# Design review: a nanobody against YbeY

The starting design is a 125-residue nanobody (VHH) modelled against the endoribonuclease YbeY from Enterobacterales. All structures and binding effects here are computed, and none is an experimental result.

Target: MNQVILNLQVACDSLCGLPHKLTFIRWLKIILYSYHNRKTEITIRLVDENESCALNTQYRNKNYPTNILSFPFTPPTNIKTPLLGDLVICRQIVENEAHKQKKNLELHWAHIVTHGVLHLLGYNHLSNKETKNMNMMEQKIINKLGYHNTNYKKSK

Starting nanobody: QVQLVESGGGSVQAGGSLRLSCAASGSISSFFAVGWFRQAPGKEREGVAALRVLFGRTYYANSVKGRFTVSLDNAKNTVYLQMNSLKPEDTALYYCAAASLPTRRWTSPAKYDYWGQGTQVTVSA

In silico complex, binder last:
């Protein structure tokens, strides 16, 4: 029983070119497959650069937009909720990264969502060991999603 | 340095209402979440209600759903707990607590690190 509840908030000026809600739900079901036979709730808010910058400034002291911010939720004791946390994704940064890297846009969206959910689950990349573990899990999930990984040349 | 101060406690008969306030000395919008907790004599402290400041989402313990409402007044830098249809089992010391994201490990779950001194609520039969 793999039940995912997505609260999708679209705060972008334009809706054109965004992934559909059902696409996000498909990604989340696969990302969360190993973790739950239980109900899991995630909020995804799609934003433009101004809101991304404002949130990055408020919570990270970084005065620029970023591709994704992850906000885990730890409920107080005795409050039960399926909410894992919130993801805030800046569409312009995701689209620009895919273009600059010559990467399939849908694959890049899936990678960004995978990355964000792994952060909500407690993965990080603060050390080399943590980075390797998170990268390995990201690759495993991307393979399960059925996207073909293109060979990219190493950048210097 | 952030301080949280609860107020609005008191004595009320069963079926009555009280409104608790949690005033912050720093900006409450800088917190990720604000929660209300309670502790009855001889019992462990338990969560009652929580508000996610980021998107204004609210969560309640099953024992208070439909009776208690948490809200935020950004202009007054205050979080409220409206308590309706009070029961004797709601008698407790009520605490306000706030959580922020850790700056060093921004992906870690938020923890409630800031606590008020509490305000007493007594509900008589």
């Amino acid at each position: 029983m793999n039940q995912v509840i997505l609260n999708l908030q679209v705060a972008c000026d334009s809706l054109c070119g965004l992934p559909h809600k059902l696409t996000f739900i498909r990604w989340l079901k696969i990302i969360l497959y190993s973790y739950h036979n239980r109900k899991t709730e995630i909020t995804i808010r799609l934003v433009d650069e101004n809101e991304s910058c404002a949130l990055n400034t408020q919570y990270r002291n970084k005065n620029y937009p970023t591709n994704i911010l992850s906000f885990p939720f730890t409920p107080p004791t005795n409050i039960k909720t399926p909410l894992l946390g919130d993801l805030v994704i800046c569409r312009q940064i995701v689209e620009n990264e895919a273009h600059k890297q010559k990467k399939n846009l849908e694959l890049h969206w899936a990678h960004i969502v995978t990355h964000g959910v792994l952060h909500l689950l407690g993965y990080n990349h603060l050390s080399n060991k943590e980075t390797k573990n998170m990268n390995m899990m990201e690759q495993k999930i991307i393979n399960k999603l059925g996207y073909h990984n293109t060979n990219y040349k190493k950048s210097k | 340095q952030v301080q949280l101060v609860e107020s609005g406690g008191g004595s009320v008969q069963a079926g009555g209402s009280l409104r608790l306030s949690c005033a912050a000395s720093g900006s409450i919008s800088s917190f990720f979440a604000v929660g209300w907790f309670r502790q009855a004599p001889g019992k462990e402290r338990e969560g009652v209600a929580a508000l996610r400041v980021l998107f204004g989402r609210t969560y309640y313990a099953n024992s208070v759903k439909g009776r208690f409402t948490v809200s935020l007044d950004n202009a007054k830098n205050t979080v409220y707990l409206q308590m309706n249809s009070l029961k004797p089992e709601d008698t407790a010391l009520y605490y306000c607590a706030a959580a922020s994201l850790p700056t060093r490990r921004w992906t870690s779950p938020a923890k409630y690190d800031y606590w008020g001194q509490g305000t007493q609520v007594t509900v008589s039969a």

Residues are numbered sequentially along each chain, without an antibody numbering scheme.

The nanobody sits around a target strand and loop running from F71 to L83. In CDR1, F32 rests on target F71, P72 and F73, while the framework meets target P76 to N78. CDR2 faces the target's sheet, where binder R52 and R57 form salt bridges with D86 and E41, respectively. In CDR3, L101 lies against target Y59 and F71, and W106 against target H119.

Each design modifies the parent sequence, meaning the best one so far. Changes always refer to binder residues.

## 1. L54->R

The sequence containing L54->R is predicted to bind more loosely than the parent sequence. This CDR2 leucine rests on target F71. Arginine instead lies against target L55 and forms a salt bridge with E51, but also comes close to the positive R45. The nanobody shifts, losing framework contacts with target P76 and N78. Charge repulsion and the lost leucine packing probably outweigh the new ion pair. L54 stays.

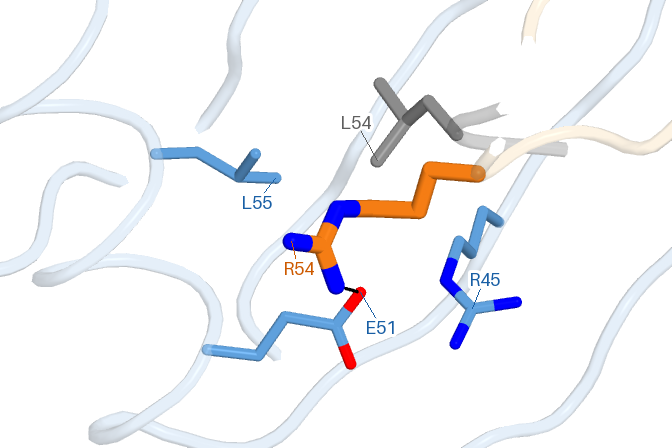
L54->R near target R45, E51 and L55, with the old binder overlaid on the new pose, the old side chain in gray, the new one in orange and target residues in blue. In every panel, a dashed line is a polar contact in that particular model; the text goes by what most predictions agree on, which may be fewer bonds.

## 2. P102->N

P102->N tightens the predicted hold on the target. The CDR3 proline has no consistent target contact, and asparagine only grazes target R60. Elsewhere, binder R52 gains packing against target L83. The contacts explain little, though removing proline's backbone restriction may let the loop settle more comfortably. This design becomes the parent sequence.

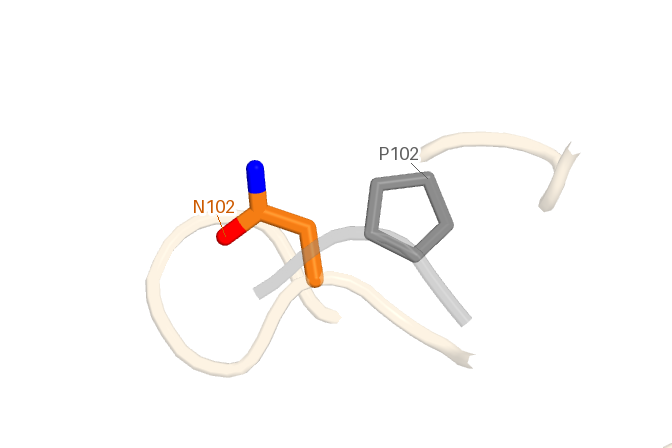
P102->N, with no target residue near enough to be drawn.

## 3. F31->T/N102->F/R105->D

For predicted binding, F31->T/N102->F/R105->D is strongly detrimental, and no reliable complex emerges. In the parent sequence, the backbone of F31 in CDR1 hydrogen-bonds to target Y59, while N102 and R105 in CDR3 brush target R60. The design removes one aromatic ring, adds another and reverses a charge, so the damage cannot be assigned to any one change. None is kept.

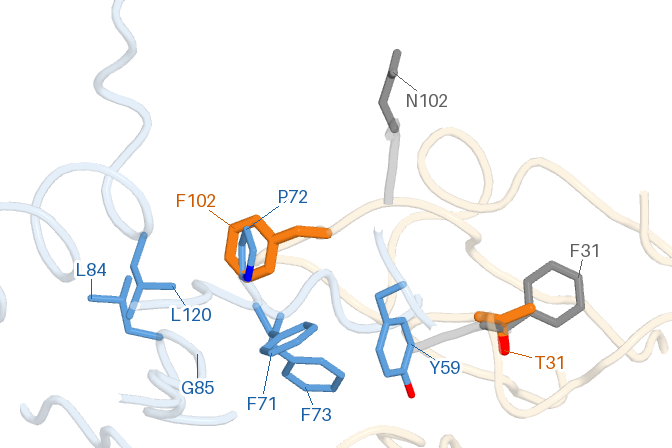
F31->T and N102->F on the earlier design's pose, with target residues including Y59, F71, P72 and F73.

## 4. T107->L

The sequence containing T107->L is predicted to bind far more loosely, with no dependable placement on the target. This CDR3 threonine makes only glancing contact with target H119 and Y123, too little to explain the result. Its small, polar side chain may help shape the loop in a way the larger leucine cannot. T107 is retained.

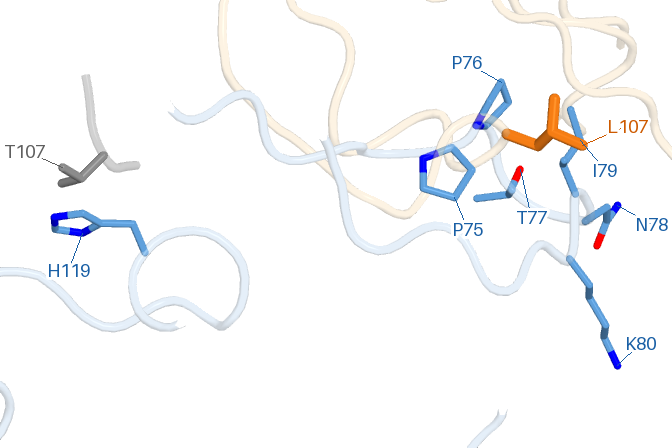
T107->L on the earlier design's pose, with target P75 to K80 and H119.

## 5. Y59->Q

Y59->Q gives a firmer modelled grip than the parent sequence has. At this CDR2 position, glutamine lies against the same target residues as tyrosine: F73, T81 and L83. Binder F55 gains packing on target F71, and a backbone hydrogen bond to target Q58 passes from binder S29 to S30. The aromatic ring is evidently dispensable, and a slimmer, flexible side chain may fit the loop better. Q59 is carried forward.

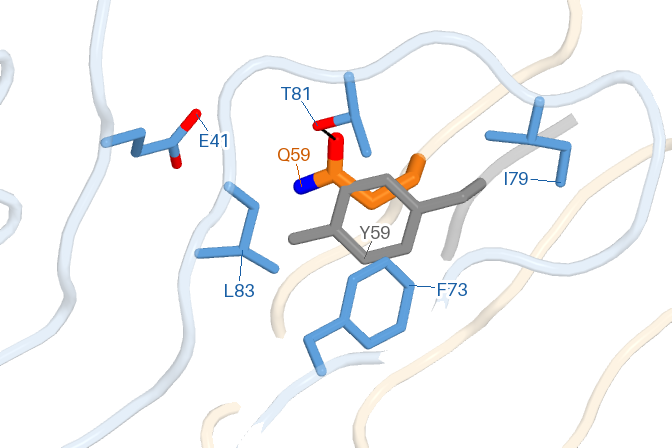
Y59->Q with target E41, F73, I79, T81 and L83.

## 6. R52->L

The computed effect of R52->L on binding is severely detrimental, leaving no trustworthy pose. This CDR2 arginine lies along target F73 and L83 and forms a salt bridge with D86. Leucine is hydrophobic enough for the first role, but is shorter and offers the aspartate no charged partner, a likely reason for the loss. R52 stays.

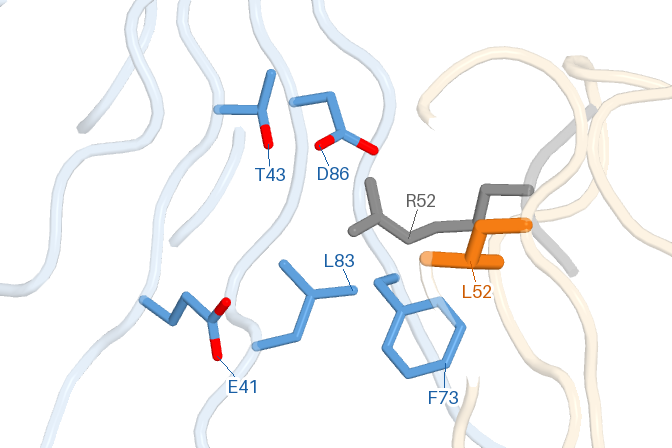
R52->L with target E41, T43, F73, L83 and D86.

## 7. R57->Q

The sequence containing R57->Q is expected to bind less tightly. In CDR2, arginine touches target N7 and pairs with E41. Glutamine gives these up for a hydrogen bond to target D86, and the pose shifts, taking binder F55 off target Q9 and F71. A neutral amide seems a poorer match than a positive group for this acidic part of the sheet. The parent sequence is unchanged.

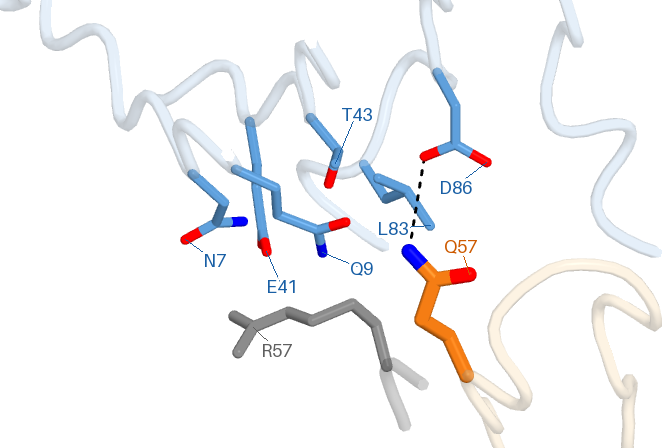
R57->Q with target N7, Q9, E41, T43, L83 and D86.

## 8. L101->S

L101->S loosens the predicted hold. The CDR3 leucine packs against the rings of target Y59 and F71, whereas serine finds no lasting contact. The nanobody moves, gaining hydrogen bonds to the target backbone at F71 and P72 but losing framework contacts at P76 and N78. Serine is probably too small and polar to cover the aromatic patch, and L101 is kept.

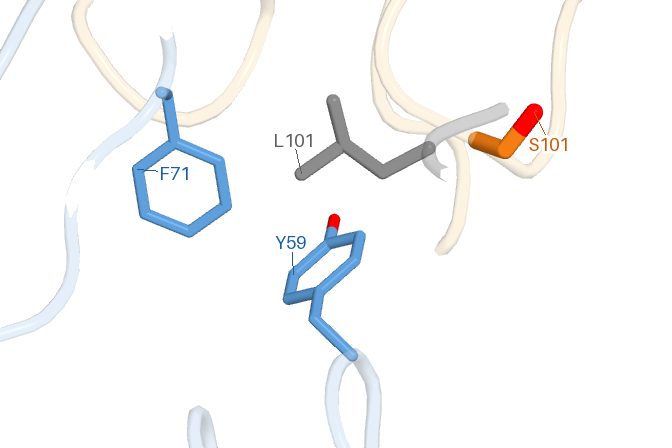
L101->S with target Y59 and F71.

## 9. S29->L/R57->K/T103->S

For binding, S29->L/R57->K/T103->S is predicted to be beneficial. In CDR1, a light touch on target Q58 becomes a backbone hydrogen bond from L29. In CDR2, K57 stays positive but trades the salt bridge with target E41 for a hydrogen bond to T43. In CDR3, S103 loses threonine's packing on target Y59.

The pose shifts so that binder F32 packs on target P72 and binder R52 hydrogen-bonds to the backbone of target F71 and P72. This closer fit may explain the gain, but no single change can be credited. All three enter the parent sequence.

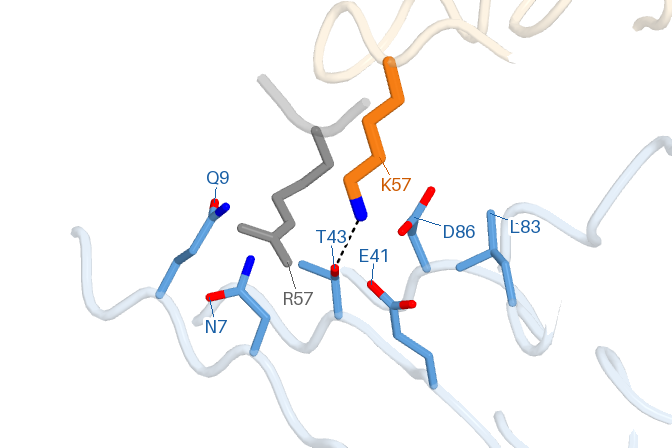
R57->K with target N7, Q9, E41, T43, L83 and D86.

## 10. A110->N

The sequence containing A110->N is predicted to bind about as tightly as the parent sequence. This CDR3 alanine packs on target P72 and shares a backbone hydrogen bond with F73, while asparagine only skims target T74 to T77. New contacts may compensate, including a salt bridge from binder R105 to target E130 and packing of binder K111 on target T74. With no clear gain, A110 remains.

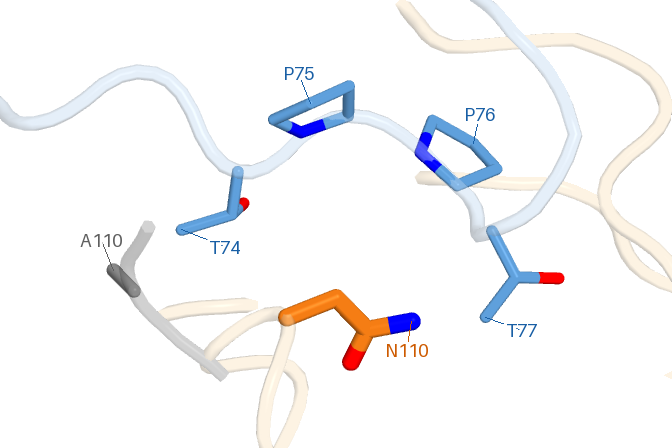
A110->N with target T74 to T77, the old binder overlaid on the new pose.

## 11. R105->S

R105->S leaves the modelled hold much looser. This CDR3 arginine has no persistent target contact in the parent sequence, and serine actually gains one with target L126. Elsewhere, binder L54 leaves target L55, and binder S108 and A110 lose contacts with target L120 and P72. The contacts do not account well for so large a drop. Arginine may support the loop's shape or supply useful charge at a distance, and it is retained.

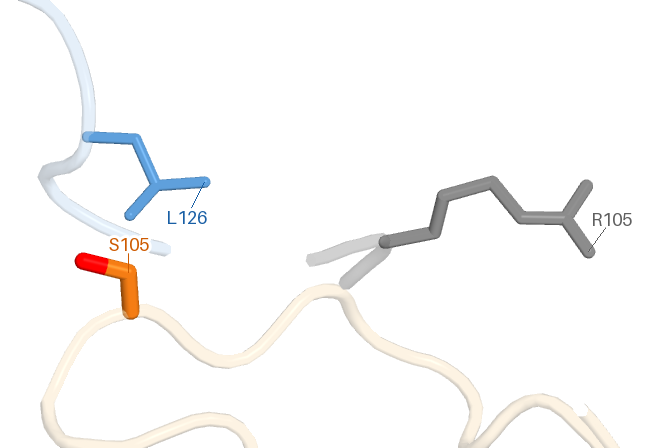
R105->S with target L126, the old binder overlaid on the new pose.

## 12. A50->R

For predicted binding, A50->R is highly detrimental, and the nanobody cannot be placed with confidence. The alanine, at the base of CDR2, sits against target P76. A long, charged side chain probably has neither room nor a suitable partner beneath this largely nonpolar stretch of loop. A50 stays.

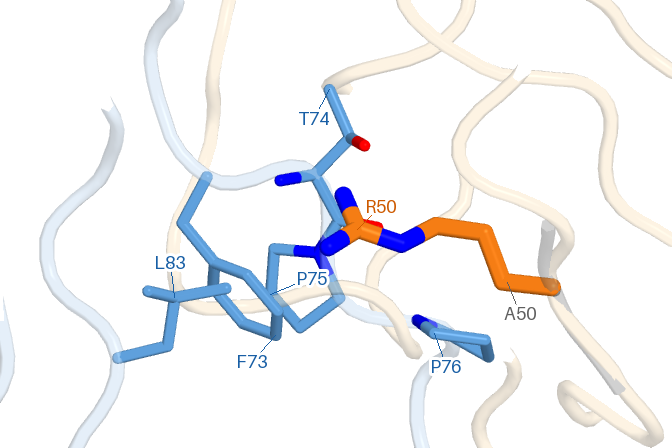
A50->R on the earlier design's pose, with target F73 to P76 and L83.

## 13. A33->Q

The sequence containing A33->Q has essentially unchanged predicted binding. The CDR1 alanine touches target T74. Glutamine keeps that contact, reaches target F73 and adds a hydrogen bond to the T74 backbone. Meanwhile, binder S108 loses its bond to target L120 and binder A110 comes off target P72, so gains and losses may cancel. The position has room for glutamine, but the parent sequence keeps alanine.

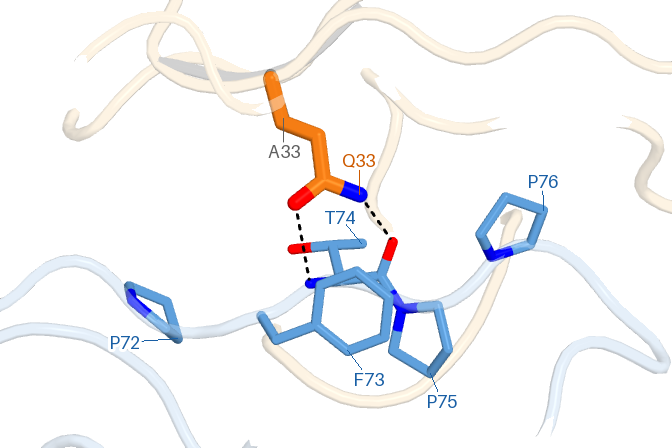
A33->Q with target P72 to P76.

## 14. L101->A

L101->A greatly weakens the computed hold. Leucine now spans target Y59, R60 and F71, and alanine reaches only Y59. Farther along CDR3, binder S108, A110 and Y112 also lose contacts. Together with the serine in design 8, this suggests that the patch needs leucine's bulk, and that a small nonpolar side chain is not enough. L101 stays.

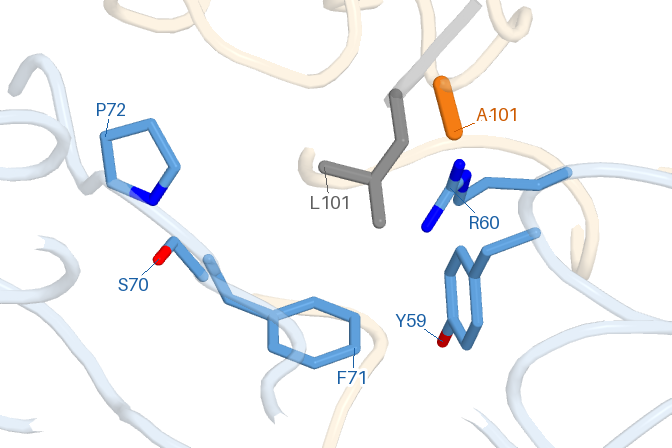
L101->A with target Y59, R60, S70, F71 and P72.

## 15. F31->L/L101->S/R105->S

The predicted effect of F31->L/L101->S/R105->S is strongly detrimental, with no credible complex. In the parent sequence, F31 grazes target Y59, L101 covers the Y59 and F71 patch, and R105 has no stable contact. Each serine change lowers predicted binding on its own, so the result says little about leucine at position 31. All three changes are dropped.

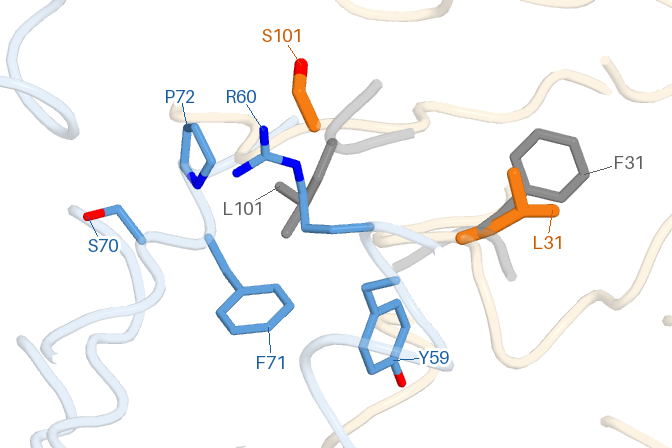
F31->L and L101->S on the earlier design's pose, with target Y59, R60, S70, F71 and P72.

## 16. R52->K

The sequence containing R52->K is predicted to bind much more loosely. Lysine keeps the salt bridge with target D86 and the hydrogen bond to the F71 backbone, and packs on F73 and L83. However, it loses the bond to the P72 backbone, and binder F32 and L101 both come off target Y59. Charge alone appears insufficient: arginine's broad guanidinium group can engage several acceptors at once and may thereby set the whole pose. R52 is retained.

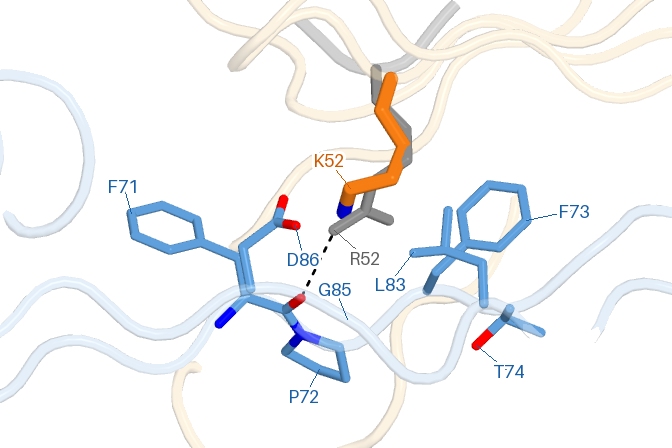
R52->K with target residues including F71, P72, F73, L83 and D86.

## 17. L54->V/L101->Q/S108->Q

L54->V/L101->Q/S108->Q leaves the predicted hold far weaker, without a convincing pose. Valine shortens the CDR2 side chain resting on target L55 and F71. In CDR3, one glutamine puts a polar group at the target's Y59 and F71 patch, and the other enlarges a serine that hydrogen-bonds to the target L120 backbone and touches L121. Any of these could contribute, and none is kept.

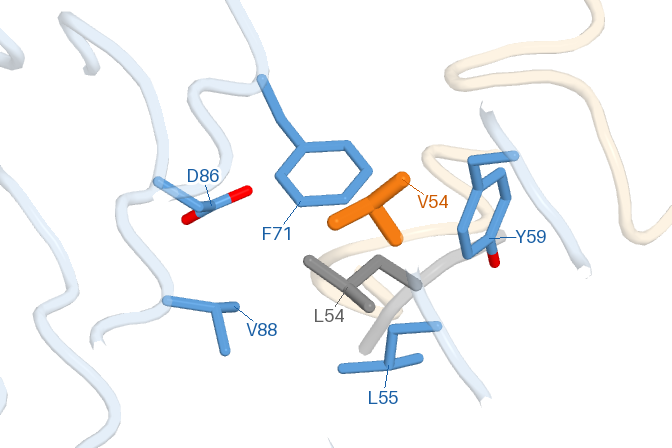
L54->V on the earlier design's pose, with target L55, Y59, F71, D86 and V88.

## The resulting design

Design 9 is the best overall, differing from the start by S29->L/R57->K/Y59->Q/P102->N/T103->S. It is predicted to bind far better than the starting nanobody, with moderate confidence in the modelled interface.

Final nanobody: QVQLVESGGGSVQAGGSLRLSCAASGSILSFFAVGWFRQAPGKEREGVAALRVLFGKTQYANSVKGRFTVSLDNAKNTVYLQMNSLKPEDTALYYCAAASLNSRRWTSPAKYDYWGQGTQVTVSA

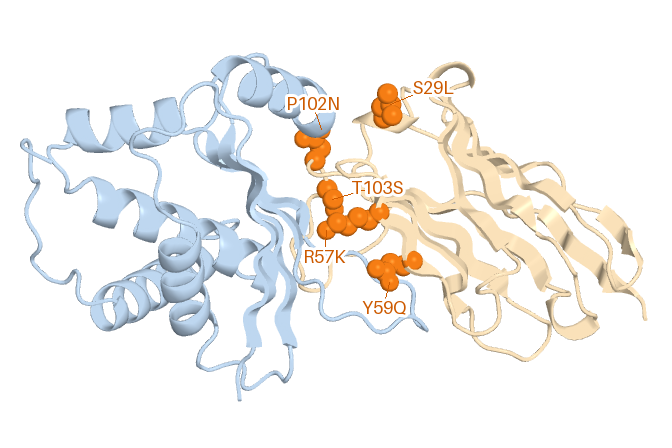
The whole final complex, with the target in pale blue, the binder in pale orange and side chains that differ from the start as orange spheres.

## What YbeY wants from a binder

The predictions favor an arginine at binder position 52 that links target D86 to the backbone of F71 and P72. Neither leucine nor lysine substitutes for it. They also favor substantial hydrophobic side chains over target L55, Y59 and F71, supplied by binder L54, L101 and F32, although F32 is untested. Binder W106 against target H119 and Y112 against target T74 are likewise untested parts of the interface.

Around this core, the models prefer a small residue at binder position 50, a positive one at 57, glutamine over tyrosine at 59 and asparagine over proline at 102. Binder positions 33 and 110 accept an amide side chain with no clear benefit.

The predictions argue against a positive charge at binder position 54 beside target R45, a small side chain at 101 and a bulky, charged one against target P76. They also favor keeping binder R105 and T107, where substitutions are very costly even though these residues make little direct contact with the target.